Serial replacements in a 70-residue minibinder against a RelE/ParE family toxin

The target is a type II toxin-antitoxin system RelE/ParE family toxin from Capnocytophaga leadbetteri.

Target sequence: MEETIRELKVSWSSEAEIQYYDILLFWIERTKSEKYSEQIESEVTKIIQTLKDFPRIGAIYQRKGVRRVIVLFHFSVFYRILEEKNEIEIVAFWDNRNDPRKLNL

Starting binder sequence: GEEELEKLREEKAKYFEKVWEEKTKEEGVEVPEYIKKRVLEIILKLDITPEQLESLVSNLIRLVKRMKEQ

Here is the predicted structure of the unmutated complex.
């Protein structure tokens, strides 16, 4: 009988983690409230749980093995599946309203 | 005047440091220093009460904790 561990673990690259905090802080400053950033975090938490169960639900983005899901209409979560590690790595978190030339994948 | 405003800014920064230490200890989470500095910069720009400062910091620390536990 196989082991009971079935869930992929999730990690964030250093770049993605910085991008995520920067976006949360940007919206706190802009709206003068934590409310929208709490909403962003809530939706990111939900999509991460979905990705653990259905890791291939995100559309393939280019040919780099990177996939993308969108949360709250405006935020892209870029990730890749590291099958040998049983892991999903979040490689970027992006507000799609920003200048796309600044996105480094 | 200006001297009074600078004292108010210093008092807000001191209170932020106290709240930050208390909340990070309470949640058992380490937050990168650059994030703390940026949060302070934001708080110093905002016209908020001490209670609003505590709420903002508390909510942000919990967001960081949830991210790290994913």
């Amino acid at each position: 009988m196989e082991e009971t561990i079935r869930e992929l673990k999730v990690s964030w690259s250093s770049e993605a983690e910085i991008q995520y905090y920067d976006i949360l802080l940007f919206w706190i400053e802009r709206t003068k409230s934590e409310k929208y950033s709490e909403q962003i975090e809530s939706e990111v938490t939900k999509i991460i749980q979905t990705l653990k169960d259905f890791p291939r639900i995100g559309a393939i983005y280019q040919r780099k093995g990177v996939r993308r899901v969108i949360v709250l209409f405006h935020f892209s979560v870029f990730y890749r599946i590291l099958e040998e590690k049983n892991e999903i790595e979040i490689v970027a978190f992006w507000d799609n309203r920003n200048d796309p030339r600044k996105l480094n994948l | 005047g200006e001297e009074e405003l600078e004292k108010l800014r210093e008092e807000k920064a001191k209170y932020f440091e106290k709240v930050w230490e208390e909340k990070t200890k309470e949640e058992g989470v380490e937050v990168p220093e650059y994030i703390k500095k940026r949060v302070l910069e934001i708080i110093l720009k905002l016209d908020i009460t001490p209670e609003q400062l505590e709420s903002l910091v508390s909510n942000l620390i919990r967001l960081v904790k949830r991210m790290k536990e994913q």

Every structure and every outcome below is a structure prediction model's opinion of the interface; none is a laboratory measurement.

The first mutant carries N59A, in helix 3 of the binder. With N59A introduced, the predicted affinity of the binder for the target rises, and the replacement is carried forward. In the starting design, binder Asn59 hydrogen-bonds to target Glu34 and Glu38. Ala59 gives up both bonds and rests against Glu34, while binder Arg62 forms a new salt bridge with Glu38. The new charge pairing probably compensates for the lost hydrogen bonds.

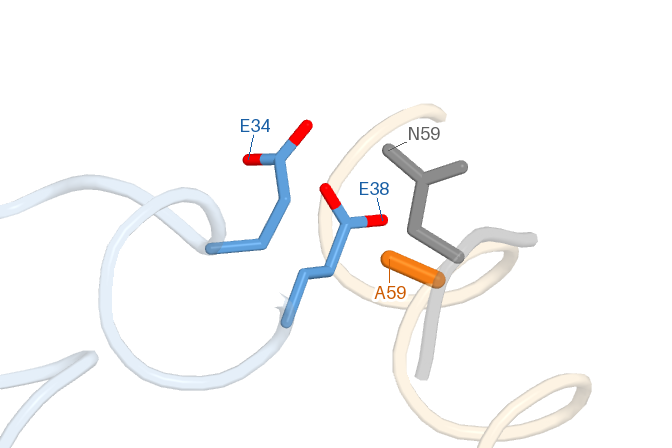
Close-up of N59A, with the old side chain in gray, the new one in orange and target residues Glu34 and Glu38 in blue. Dashes in these pictures mark polar contacts in a single prediction; only those that persist from model to model count as bonds in the text.

The next mutant carries R66Y, also in helix 3. R66Y is predicted to weaken binding severely, so the running best keeps Arg66. That arginine lies along target Glu41 and forms a salt bridge with it. For the tyrosine variant the model finds no placement it trusts, so no new contacts can be read. Tyrosine has no positive charge to offer Glu41, which is a likely part of the loss.

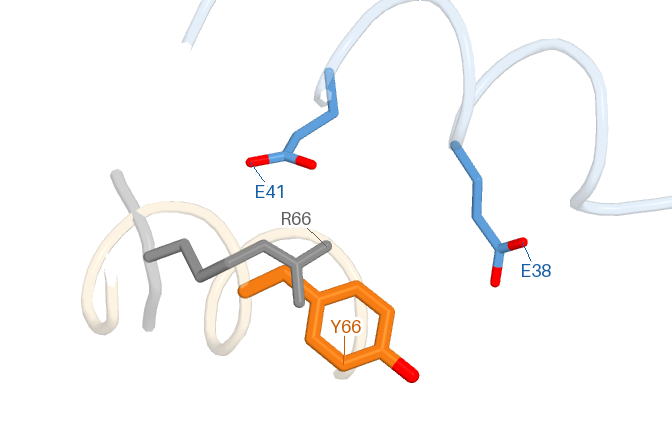
Close-up of R66Y, with target residues Glu38 and Glu41 drawn.

L63Y changes a helix 3 leucine that sits against target Glu38 and Glu41. The L63Y variant of the binder loses affinity in the prediction, and the replacement is dropped. Tyr63 keeps both contacts and adds Leu24 and Ile28, and binder Tyr34 and Ile35 also pick up contacts, including a hydrogen bond from Tyr34 to target Glu17. In exchange, Ile42 and Lys45 lose their contacts with target Glu29, the latter a salt bridge, and Ser55 loses its hydrogen bond to Glu34. The larger side chain probably costs more elsewhere than it gains locally.

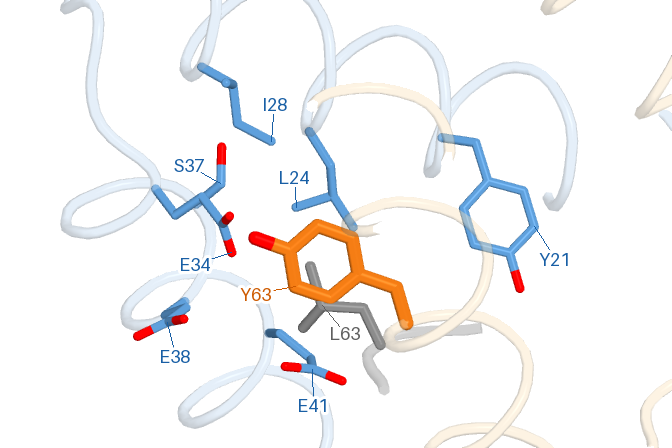
Close-up of L63Y, with target residues Tyr21, Leu24, Ile28, Glu34, Ser37, Glu38 and Glu41 drawn.

I35V + L56A shortens two apolar side chains, one in helix 2 and one in helix 3. The pair likely makes the binder, relative to the running best, a much looser binder, and neither replacement is kept. In the running best, Ile35 packs against target Tyr21, and Leu56 against Ile28, Ser33 and Glu34. The model has no confidence in where the altered side chains go. Loss of apolar bulk may explain the result, but the two positions cannot be separated here.

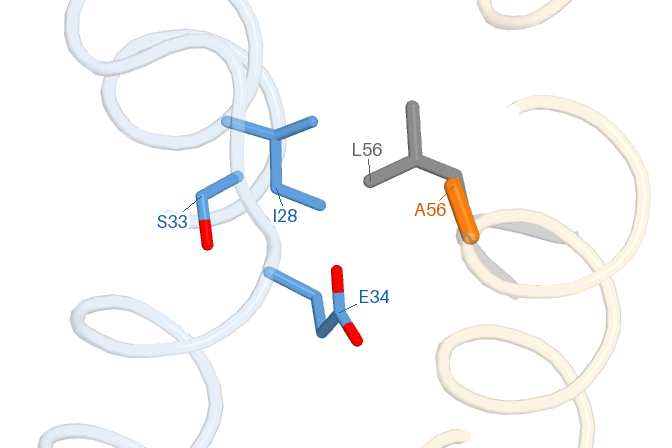
Close-up of L56A, with the variant laid onto the earlier design's pose and target residues Ile28, Ser33 and Glu34 drawn.

I35F + L60N enlarges the helix 2 isoleucine and puts a polar amide in place of a helix 3 leucine. The double mutant is predicted to grip the target far less firmly than the running best, which stays unchanged. Before the replacements, Ile35 contacts target Tyr21 and Leu60 contacts target Leu25. Afterward, neither new side chain has a dependable position. Asparagine is a poor match for the apolar Leu25, which may contribute, though the share owed to I35F is unknown.

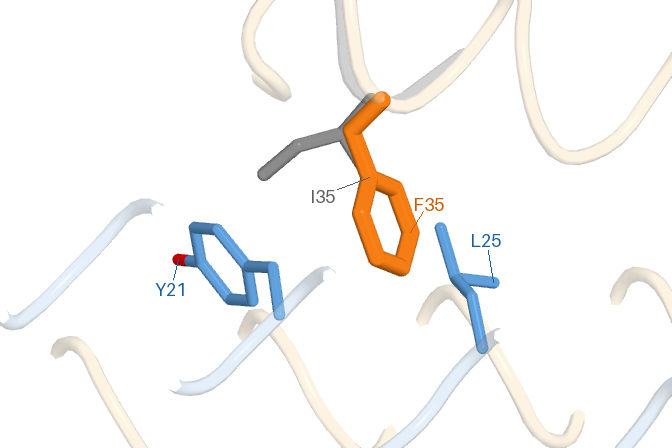
Close-up of I35F, with target residues Tyr21 and Leu25 drawn.

V64R places a long, positively charged side chain in helix 3, where the valine rests on target Tyr21. With V64R introduced, the computed affinity of the binder for the target falls, and Val64 is retained. Arg64 trades the tyrosine contact for a salt bridge with target Glu17. Tyr34, Ile35 and Leu60 of the binder gain contacts as well, but Ile42 and Lys45 lose theirs with Glu29, and Ala59 no longer touches Glu34. One new salt bridge apparently does not repay these losses.

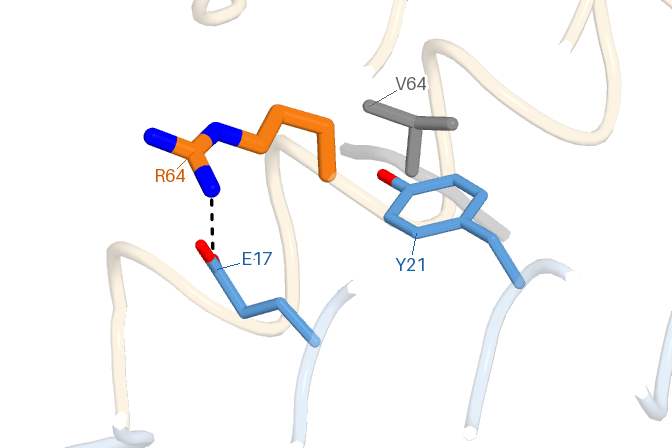
Close-up of V64R, with target residues Glu17 and Tyr21 drawn.

S55D + R66M alters two helix 3 positions that both face acidic target residues. S55D + R66M is predicted to weaken binding by a wide margin, and the running best stands. Ser55 had hydrogen-bonded to target Glu34, whereas Asp55 makes only marginal contact with it. Met66 still lies against Glu41 but cannot form the salt bridge that Arg66 made. Both replacements make the binder's charge less suited to acidic neighbors, a plausible cause that does not divide the blame between them.

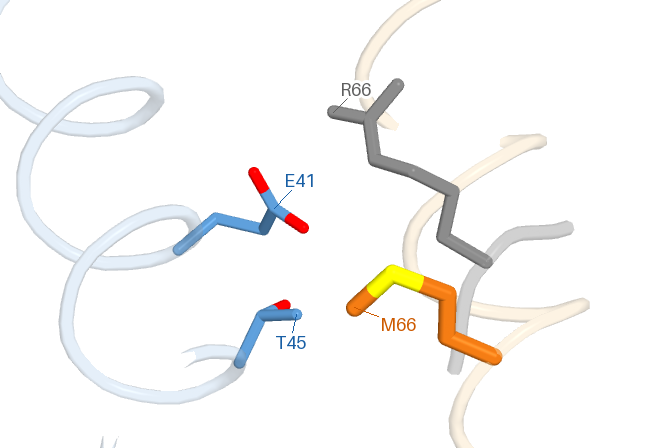
Close-up of R66M, with target residues Glu41 and Thr45 drawn.

M67R acts near the end of helix 3, where the methionine touches target Trp12, Glu17, Tyr20 and Tyr21. The M67R variant of the binder loses a great deal of affinity in the prediction and is not carried forward. The model offers no reliable position for Arg67. A charged side chain is probably a poor substitute for an apolar one among three aromatic residues, even with Glu17 close by.

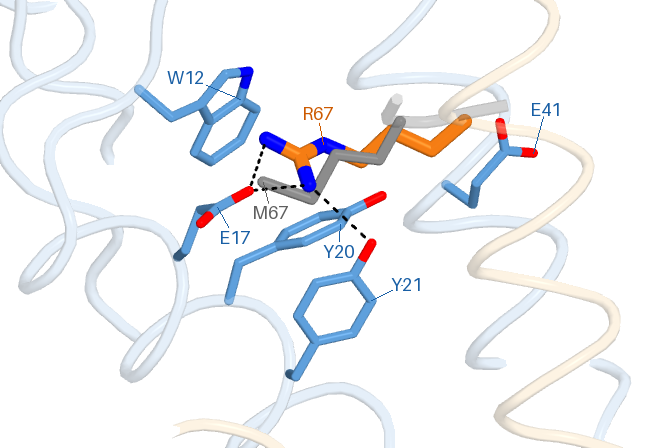
Close-up of M67R, with target residues Trp12, Glu17, Tyr20, Tyr21 and Glu41 drawn.

Y34H replaces a helix 2 tyrosine that packs against target Ile18. The replacement likely makes the binder, relative to the running best, a looser binder, and Tyr34 remains in place. His34 holds no lasting contact with the target. Histidine is smaller and more polar than tyrosine, which may leave it less able to cover the apolar Ile18.

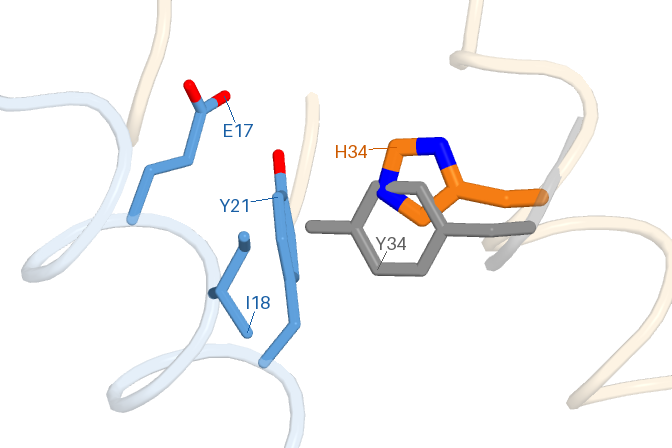
Close-up of Y34H, with target residues Glu17, Ile18 and Tyr21 drawn.

L56G + L63M removes one helix 3 leucine side chain altogether and exchanges another for methionine. The double mutant is predicted to grip the target much less firmly than the running best, and both leucines stay. Leu56 had covered target Ile28, Ser33 and Glu34, and Leu63 had covered Glu38 and Glu41. Neither replacement yields a trustworthy set of contacts. Glycine has no side chain with which to fill the space left by Leu56, a likely contributor, but the effect of L63M alone remains unknown.

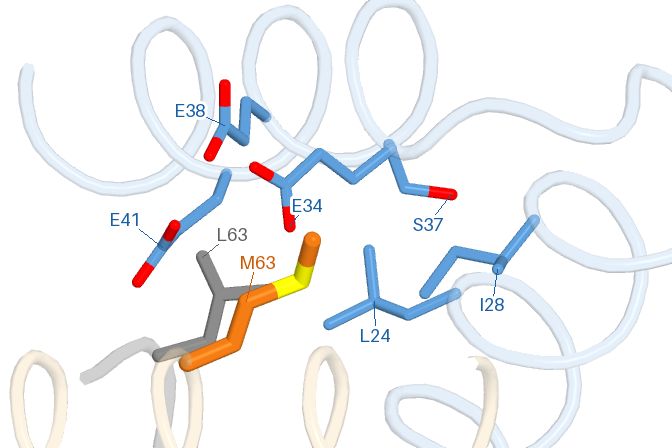
Close-up of L63M, with target residues Leu24, Ile28, Glu34, Ser37, Glu38 and Glu41 drawn.

A59R returns to the helix 3 position already changed from asparagine to alanine. With A59R introduced, the modelled affinity of the binder for the target falls steeply, and Ala59 is kept. The alanine touches target Glu34, but Arg59 has no confident position. Its positive charge might seem suited to the nearby glutamates, so charge alone does not account for the result; the much greater size of arginine may be the difficulty.

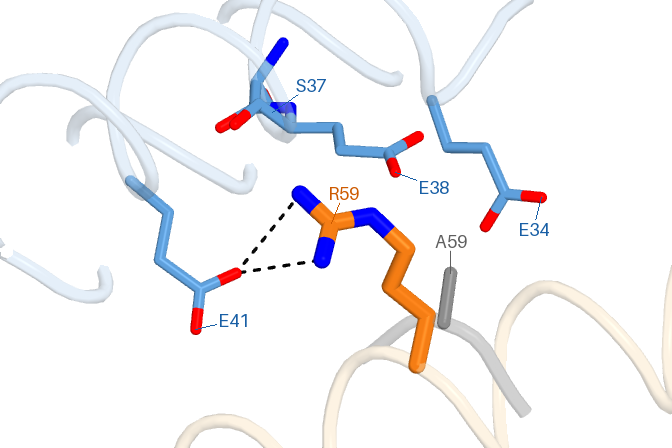
Close-up of A59R, with target residues Glu34, Ser37, Glu38 and Glu41 drawn.

Y34F + I42Y changes two helix 2 positions. The pair is predicted to weaken binding, and the running best is unchanged. Phe34 touches target Ser14, Glu17 and Ile18, where Tyr34 touched only Ile18, and Tyr42 keeps the isoleucine's contacts with Leu25 and Glu29. However, the whole pose shifts. Ile35 and Arg38 gain contacts, while the salt bridges from Lys45 to Glu29 and from Arg62 to Glu38 disappear, as does the hydrogen bond from Ser55 to Glu34. Losing these polar links probably matters, but which replacement causes the shift is unclear.

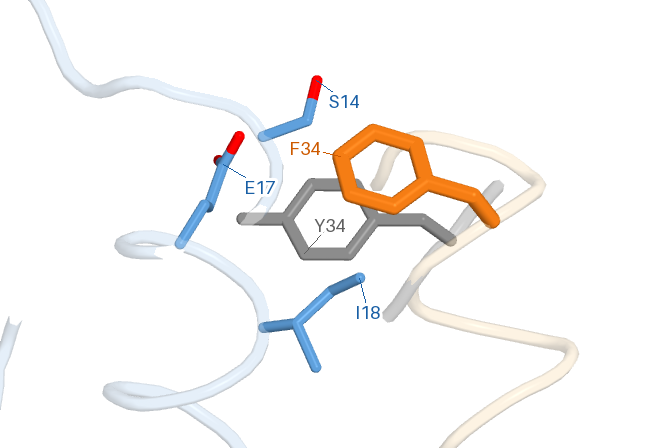
Close-up of Y34F, with the old binder laid onto the new pose and target residues Ser14, Glu17 and Ile18 drawn.

L63E puts a negative charge at the helix 3 leucine position. The L63E variant of the binder loses much of its predicted affinity, and Leu63 stays. The leucine lies against target Glu38 and Glu41; for Glu63, no contact can be assigned with confidence. Repulsion between like charges is the likely reason.

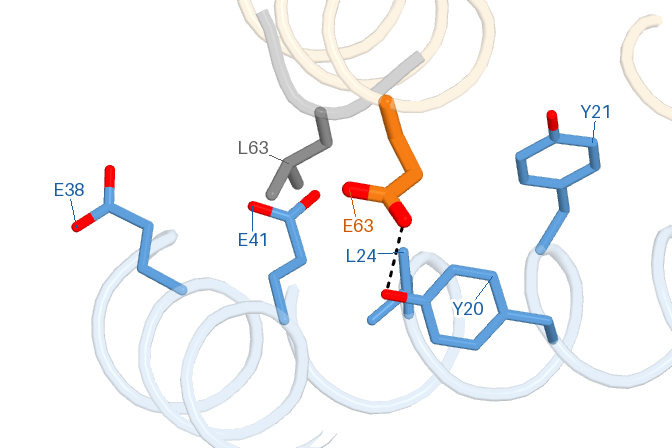
Close-up of L63E, with target residues Tyr20, Tyr21, Leu24, Glu38 and Glu41 drawn.

V64T makes a modest change in helix 3, from valine to a similarly sized but more polar threonine. It likely makes the binder, relative to the running best, neither tighter nor looser by the model's estimate, and Val64 is kept. The valine packs against target Tyr21, and Thr64 hydrogen-bonds to the same residue. One kind of contact seems to stand in for the other.

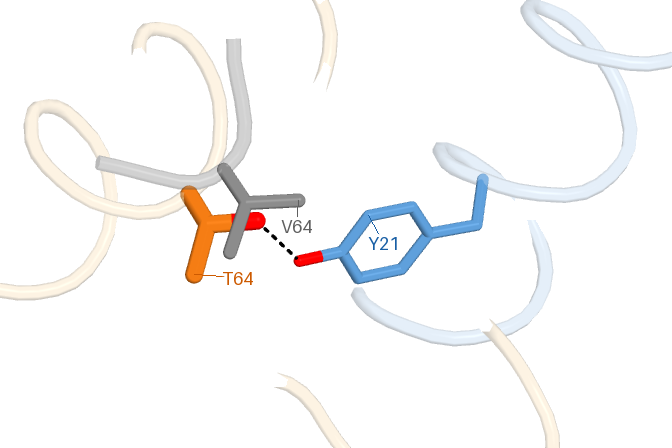
Close-up of V64T, with target residue Tyr21 drawn.

I48F enlarges an apolar side chain in the loop between helices 2 and 3. The mutant is predicted to grip the target far more firmly than the running best, and I48F joins N59A in the design. Ile48 makes no stable contact, whereas Phe48 packs against target Lys32. The backbone of binder Leu46 also hydrogen-bonds to Lys32. Arg38 exchanges its salt bridge with Asp22 for one with Glu29, and Leu60 loses contact with Leu25. The larger aromatic ring probably helps by covering part of the lysine that isoleucine leaves exposed.

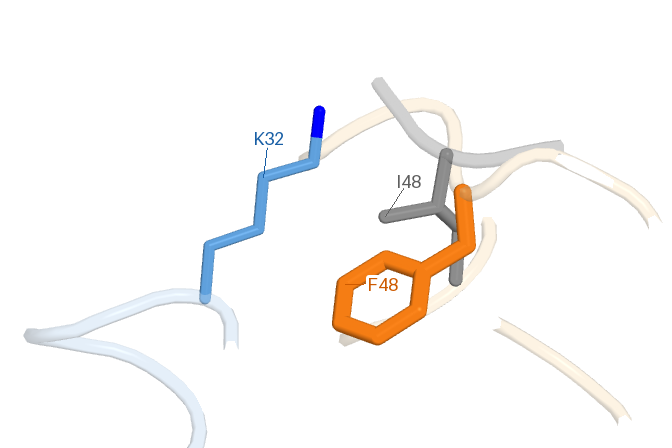
Close-up of I48F, with target residue Lys32 drawn.

Y34W + M67F introduces larger aromatic side chains in helices 2 and 3. With both introduced, the expected affinity of the binder for the target rises, and both are carried forward. Tyr34, by now only grazing the target, gives way to Trp34, which packs against Ile18, Tyr21 and Leu25. Phe67 keeps the methionine's four neighbors, Trp12, Glu17, Tyr20 and Tyr21. Arg38 regains its salt bridge with Asp22. Greater aromatic surface is a reasonable explanation, but the gain belongs to the pair.

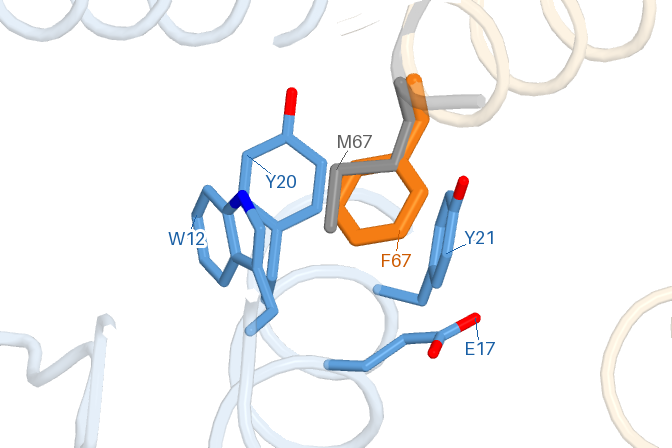
Close-up of M67F, with target residues Trp12, Glu17, Tyr20 and Tyr21 drawn.

The overall best design is this last mutant, which combines N59A, I48F, Y34W and M67F. Its predicted binding is far better than that of the starting design.

Final binder sequence: GEEELEKLREEKAKYFEKVWEEKTKEEGVEVPEWIKKRVLEIILKLDFTPEQLESLVSALIRLVKRFKEQ

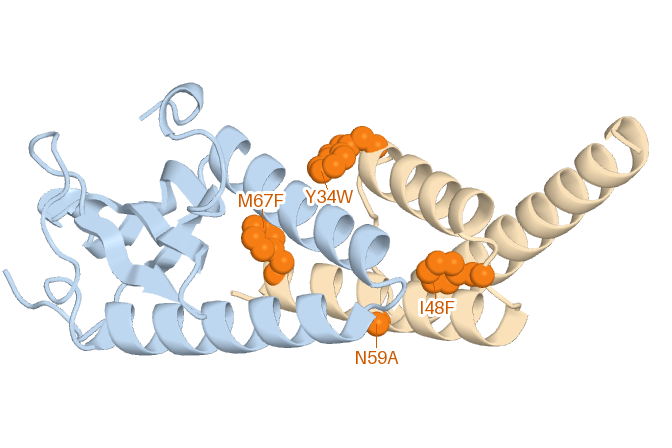
The whole final complex, with the target in pale blue, the binder in pale orange and the side chains that differ from the start as orange spheres.

The predictions favor a binder that sets apolar and aromatic side chains on the target's Ile18, Tyr21 and Leu25, and basic ones beside its acidic residues. At position 34, tryptophan is favored, though only in company with M67F; histidine does worse, and phenylalanine was tried only alongside I42Y. Position 67 wants an uncharged, apolar side chain among Trp12, Tyr20 and Tyr21: methionine and phenylalanine both fit, and arginine does not. At position 48, a large aromatic side chain over Lys32 is strongly favored over isoleucine.

Position 59 favors small alanine over asparagine, and arginine is to be avoided. Leucine remains the best choice tested at position 63, where tyrosine and especially glutamate do worse. Position 64 tolerates valine or threonine against Tyr21, but not arginine. Arginine at position 66 is worth keeping for its salt bridge with Glu41, and Arg38 and Lys45 offer similar pairings with Asp22 and Glu29, although neither was itself replaced. Leu56, Ile35 and Leu60 are best left alone for now, since every change there came within a losing pair and their separate effects are unresolved. Above all, the predictions advise against adding negative charge opposite Glu34, Glu38 and Glu41, and against accepting a new local contact without checking what it costs elsewhere.